# Mutating an antibody Fv against a Peptoniphilus biotin-requiring enzyme

The target was a biotin-requiring enzyme from Peptoniphilus, possibly a single domain of it.

Target sequence: MKSPLPGRIEEIRFKNGERVEEGSVVLILESMKMSIPLSAEKSGRIRYFVEDQEAVLRGEKLFIIEA

Starting antibody Fv: VH: QVQLPESGPRLVKPSETLSLTCSVSGESITAGSYTYTWIRQHPGKGLEWIGNIQDNGAVAYSPSLKTRLTISIDTSKNQFYLRLNSATAADTAVYYCARKGDVLFLTSGDDSDLQVWGQGTTVTVSS VL: DIVMTQSPLSLPVTPGEPASISCRSSQSLLDYFGNNNLDWYLQKPGQSPQLLIYLASNRLSGVPDRFSGSGSGTYFTLKISRVEAEDVGVYYCMQDDELPFTFGQGTKVEIK

Numbering runs sequentially along each chain, not by an antibody scheme. The site combined loops and strands from three stretches of the target: Met1 to Gly7, Met32 to Ser39, and Ala55 to Glu60. It was largely nonpolar, with charges at Lys2, Arg58 and Glu60.

All structures and outcomes here were computed, and none came from an experiment. Each design was built on, and compared with, the best so far, called the template.

## 1. Heavy V103M / light F101N

Heavy V103M with light F101N was predicted to bind worse. Light Phe101 had rested against target Arg58, whereas asparagine found no lasting contact. Heavy Met103 reached that arginine, but heavy Asp102 lost its salt bridge to it. Disturbing the arginine's surroundings probably explained the loss, and the starting antibody remained the template.

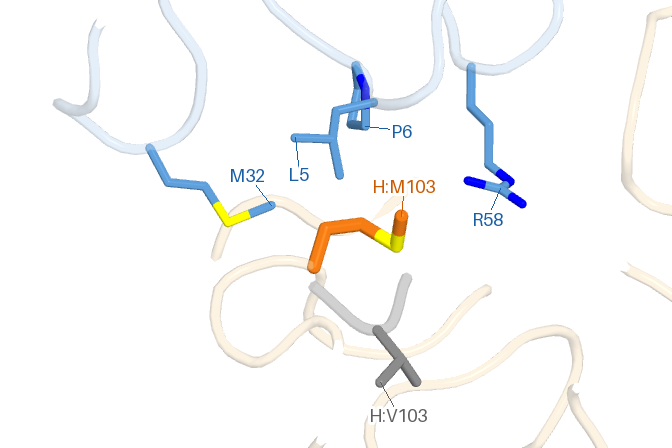
Heavy V103M, with the old side chain (gray) overlaid on the pose of the new (orange), near target Leu5, Pro6, Met32 and Arg58 (blue). Here and below, any dashes link polar atoms that lie close in one sampled model; some don't hold up in repeat predictions, and the text doesn't count them.

## 2. Light F33S/D96S

Light F33S/D96S was computed to be strongly unfavorable, and no reliable pose emerged. Light Phe33 had covered target Pro4, Leu5 and Ile36, while light Asp96 had held target Arg58 through packing, a salt bridge and a backbone hydrogen bond. Two small polar serines plausibly left too much of this surface uncovered. Neither was kept.

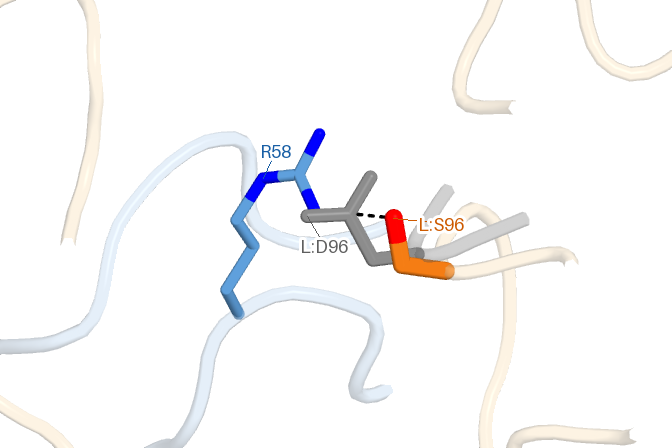
Light D96S beside target Arg58.

## 3. Light D96L/F101Y

Light D96L/F101Y was predicted to stabilize the complex and became the template. Light Leu96 gave up the salt bridge to target Arg58 but preserved the packing and backbone hydrogen bond, and light Tyr101 hydrogen-bonded to the arginine's backbone. Heavy Asp113 formed a new salt bridge with the same arginine, perhaps making up for the removed charge. Neither mutation could be credited alone.

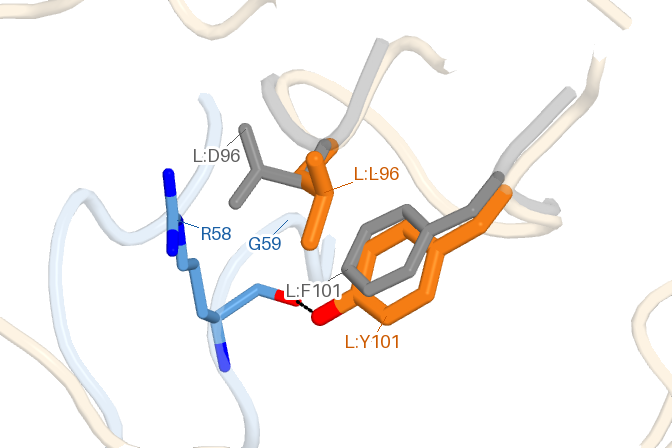
Light D96L/F101Y with target Arg58 and Gly59.

## 4. Light Y32R/E98Q

Predicted binding was far worse with light Y32R/E98Q, which was discarded. Light Tyr32 had lain against target Met1 and Leu38 and hydrogen-bonded to the backbone of Pro37 and Ser39. Light Glu98 had touched target Lys2. The mutant could not be placed with confidence, but losing the ring and making the surface more positive near a lysine were both plausible costs.

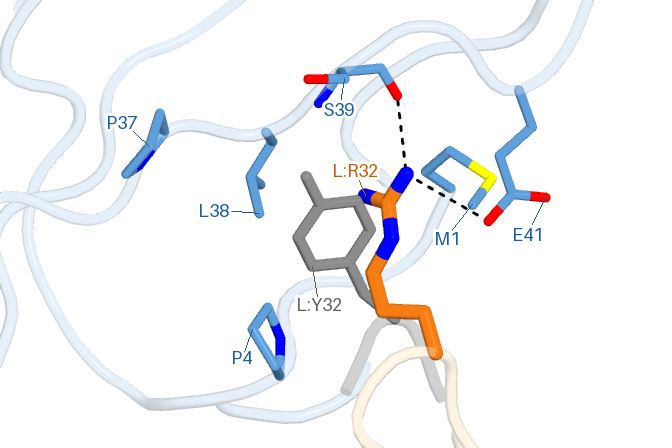
Light Y32R among target Met1, Pro4, Pro37, Leu38 and Ser39.

## 5. Heavy Q54L / light N37D

Heavy Q54L with light N37D was computed to be about neutral. Heavy Leu54 packed against target Pro6 and Leu57, which glutamine had only grazed, and light Asp37 turned a hydrogen bond to target Arg58 into a salt bridge. However, heavy Ala58 lost target Leu57 and heavy Leu104 lost target Met34. Gains and losses may have cancelled, and the template stood.

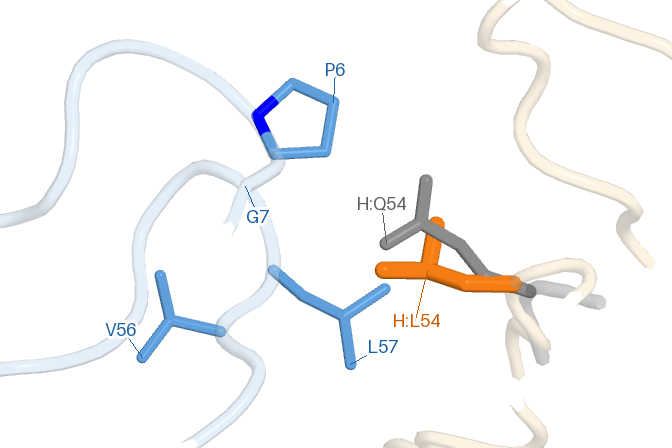
Heavy Q54L near target Pro6, Gly7, Val56 and Leu57.

## 6. Heavy L104A / light N37D

Pairing heavy L104A with light N37D left predicted binding essentially unchanged, so neither was adopted. Alanine no longer reached target Met32 and Met34, while light Asp37 again paired with target Arg58. Either the salt bridge offset the lost hydrophobic contact, or neither mattered much.

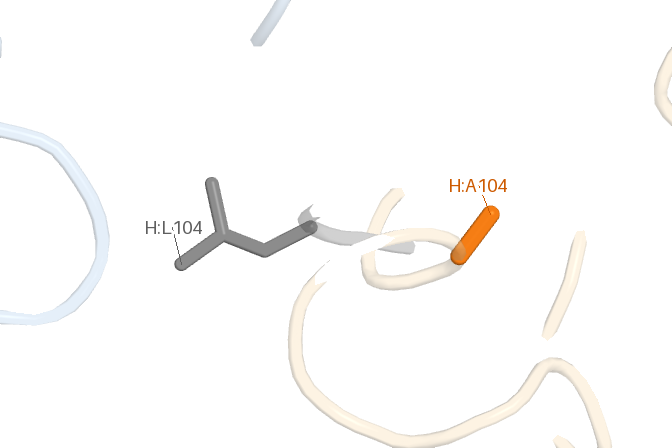
Heavy L104A, with the old binder overlaid on the new pose and no target residue near enough to draw.

## 7. Light Y32R/L99V

Light Y32R/L99V was predicted to destabilize the complex greatly and was dropped. It gave no dependable pose. Light Leu99 had contacted target Gly59 and Glu60, with a backbone-to-backbone hydrogen bond to Gly59. A shorter, beta-branched valine might have disturbed that fit, but the mutation shared with design 4 made loss of light Tyr32 the likelier cause.

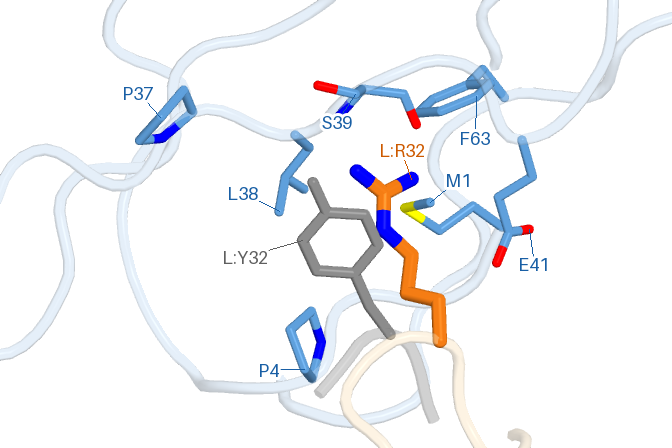
Light Y32R overlaid on the earlier pose, near target Met1, Pro4, Pro37, Leu38 and Ser39.

## 8. Light Y32G/E98Y

Light Y32G/E98Y was computed to be highly unfavorable, leaving the template in place. Glycine offered no side chain to replace the ring against target Met1 and Leu38, and light Tyr98 removed an acid beside target Lys2. The pose was uncertain, but the result suggested that an added arginine was not the only trouble in designs 4 and 7.

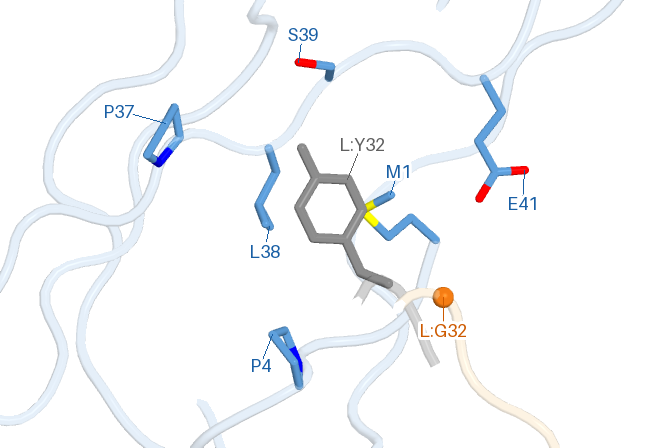
Light Y32G with target Met1, Pro4, Pro37, Leu38 and Ser39.

## 9. Light N37G/Y101F

Light N37G/Y101F was predicted to bind about as well as the template and was not carried forward. Both positions lost their hydrogen bonds to target Arg58, so those bonds appeared dispensable here. New packing may have compensated, as heavy Ser33, Gln54 and Leu104 met target Met32, Pro6 and Leu5, respectively.

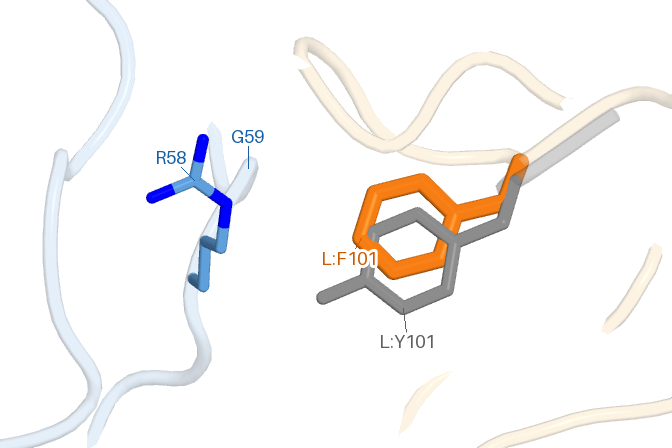
Light Y101F beside target Arg58 and Gly59.

## 10. Light D31N/F33L

Light D31N/F33L was computed to be favorable, and both mutations entered the template. Light Asn31 only brushed target Pro4, where aspartate had packed. Light Leu33 kept target Pro4 and Leu5 but lost Ile36. These reduced contacts did not explain the gain, though they suggested that this nonpolar patch did not require an aromatic ring.

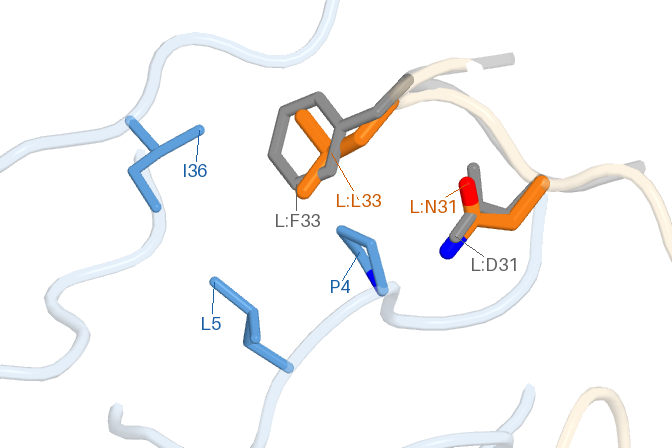
Light D31N/F33L near target Pro4, Leu5 and Ile36.

## 11. Light Y32Q/Y101W

Light Y32Q/Y101W was predicted to bind far worse and was set aside. Light Gln32 retained target Met1 and the hydrogen bond to the Ser39 backbone but lost Leu38. Light Trp101 leaned on target Arg58 without bonding to its backbone. Since design 9 had tolerated losing that bond, the missing ring at light 32 or tryptophan's bulk seemed a better explanation.

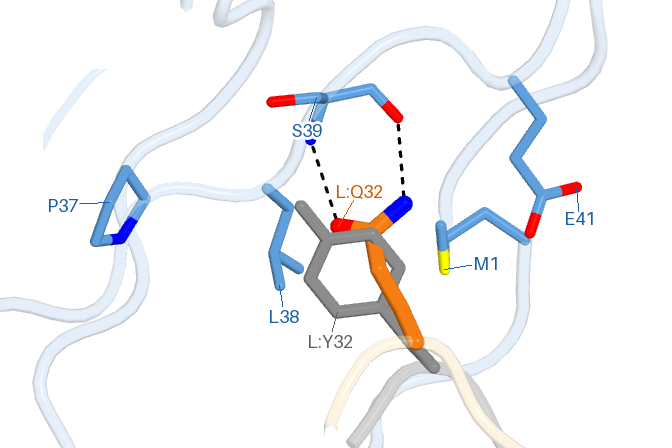
Light Y32Q among target Met1, Pro37, Leu38, Ser39 and Glu41.

## 12. Heavy A60S/D102N

A large destabilization was predicted for heavy A60S/D102N, and the template was retained. Heavy Asp102 had packed against target Pro6 and formed a salt bridge with Arg58, whereas heavy Ala60 had scarcely met target Leu57. Asparagine keeps aspartate's shape without its charge, which pointed to the salt bridge, although the second mutation and an unresolved pose left this unproven.

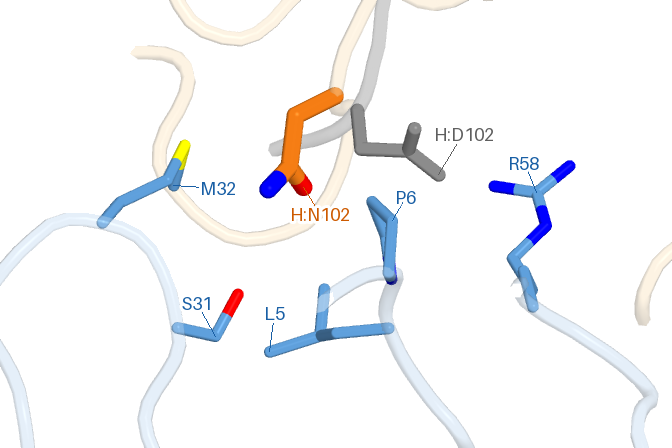
Heavy D102N with target Leu5, Pro6, Ser31, Met32 and Arg58.

## 13. Light D97Y/Y101L

Light D97Y/Y101L was computed to be very unfavorable and was not kept. It removed the acid that bridged light Asp97 to target Lys2, along with the ring and hydroxyl of light Tyr101 beside target Arg58. Either loss could have been costly, and no trustworthy structure was available to tell them apart.

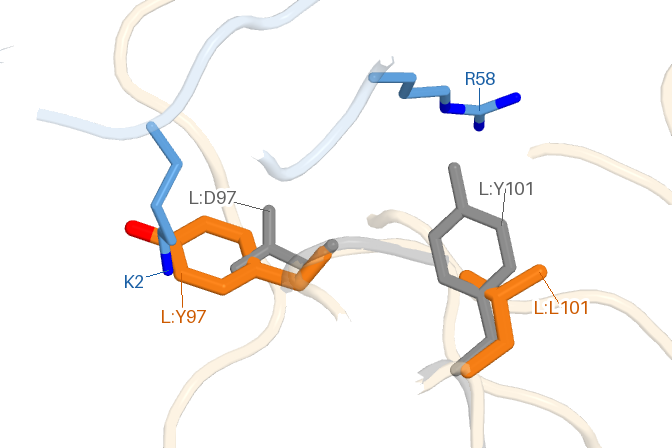
Light D97Y/Y101L overlaid on the earlier pose, with target Lys2 and Arg58.

## 14. Light N37K/L99N

With light N37K/L99N, predicted binding fell sharply, so the template stayed. The mutant's placement was uncertain. Light Asn37 had hydrogen-bonded to target Arg58, and because aspartate and glycine had been tolerated there, lysine's positive charge or length was a plausible problem. Light Asn99 also replaced the leucine that had lain along target Gly59 and Glu60.

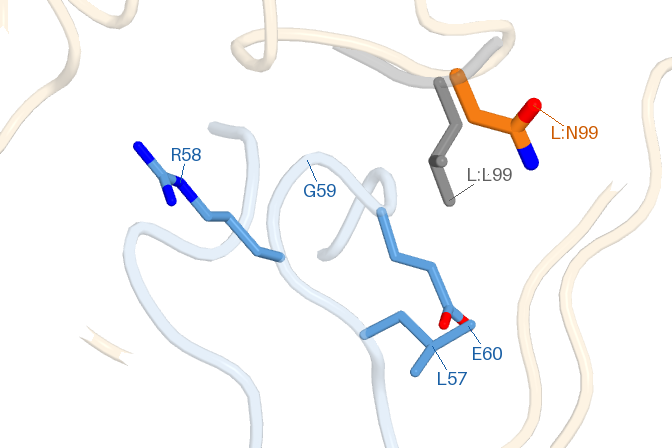
Light L99N overlaid on the earlier pose, near target Leu57, Arg58, Gly59 and Glu60.

## 15. Heavy L104V / light L96A

Heavy L104V with light L96A was predicted to destabilize the complex and was dropped. Heavy Val104 touched target Leu5 instead of Met34. Light Ala96 made a backbone hydrogen bond to target Arg58 but no longer packed against it, and heavy Asp113 lost its salt bridge there. As design 6 had tolerated alanine at heavy 104, shrinking light 96 seemed the likelier cause.

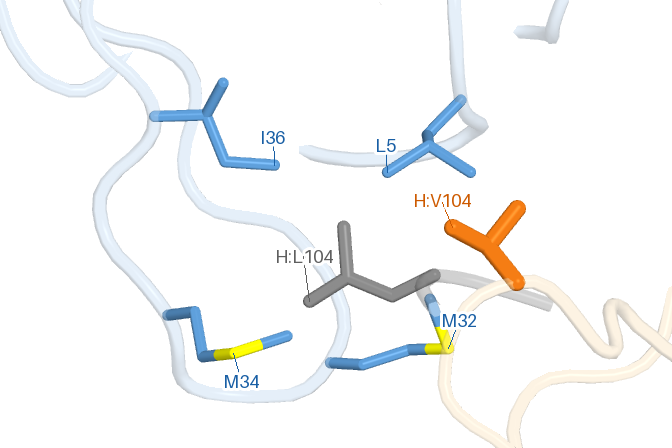
Heavy L104V among target Leu5, Met32, Met34 and Ile36.

## 16. Heavy A60G / light N37D

Heavy A60G with light N37D was predicted to bind better and became the template. Light Asp37 formed a salt bridge with target Arg58 as heavy Asp113 lost its own. Heavy Gly60, like alanine, only skimmed target Leu57, but heavy Asn52 and Ala58 gained packing on target Leu57 and Val56, respectively. Glycine may have let CDR-H2 settle closer. Earlier designs containing light N37D had been neutral, so the salt bridge could not take sole credit.

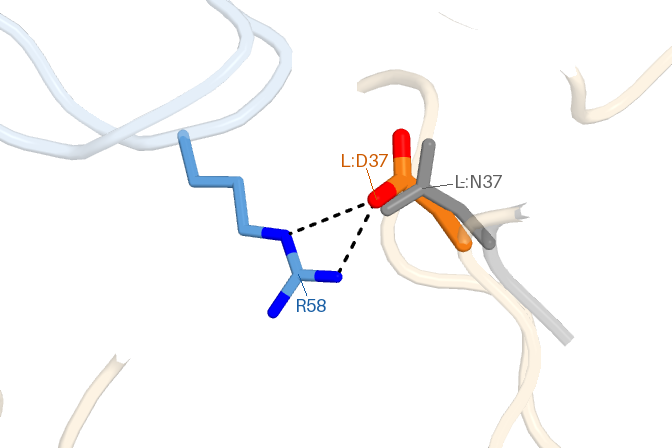
Light N37D beside target Arg58.

## The resulting antibody

Design 16 was the best overall and was predicted to bind far better than the start. It carried heavy A60G and light D31N/F33L/N37D/D96L/F101Y, and its interface was modelled with confidence.

Final sequence: VH: QVQLPESGPRLVKPSETLSLTCSVSGESITAGSYTYTWIRQHPGKGLEWIGNIQDNGAVGYSPSLKTRLTISIDTSKNQFYLRLNSATAADTAVYYCARKGDVLFLTSGDDSDLQVWGQGTTVTVSS VL: DIVMTQSPLSLPVTPGEPASISCRSSQSLLNYLGNNDLDWYLQKPGQSPQLLIYLASNRLSGVPDRFSGSGSGTYFTLKISRVEAEDVGVYYCMQLDELPYTFGQGTKVEIK

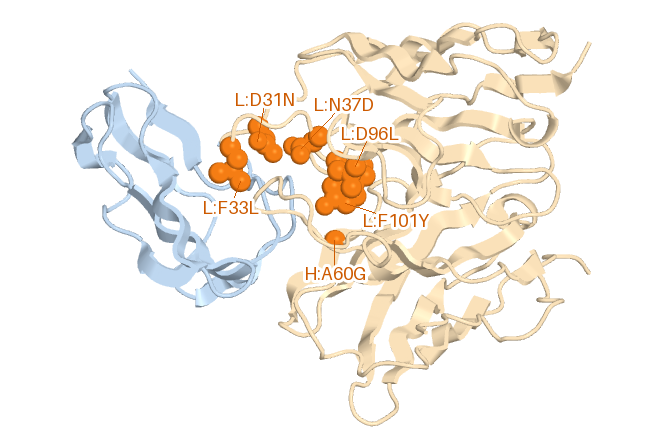
The whole final complex, with the target pale blue, the binder pale orange and the side chains that differ from the start as orange spheres.

## What the predictions favored

The predictions favored surrounding target Arg58 with both acids and packing partners. Heavy Asp102 and light Asp37 supplied the charge, while light Leu96 and an aromatic residue at light 101, tyrosine or perhaps phenylalanine, supplied the bulk. Target Lys2 was likewise met by acids, light Asp97 and Glu98.

Light Tyr32 appeared to be an anchor, combining a ring against target Met1 and Leu38 with a hydrogen bond to the Ser39 backbone. Every design that replaced it was predicted to bind far worse. Leucine suited light 33, over target Pro4 and Leu5, and light 99, whose backbone paired with target Gly59. Heavy 104, by the target's methionines, seemed more forgiving, and glycine suited heavy 60 alongside light Asp37.

Because mutations came in pairs, these preferences remained inferences. The predictions argued against replacing light Tyr32, neutralizing heavy Asp102 or light Asp97, shrinking light 96, putting a nonaromatic or oversized residue at light 101, and adding positive charge beside target Arg58.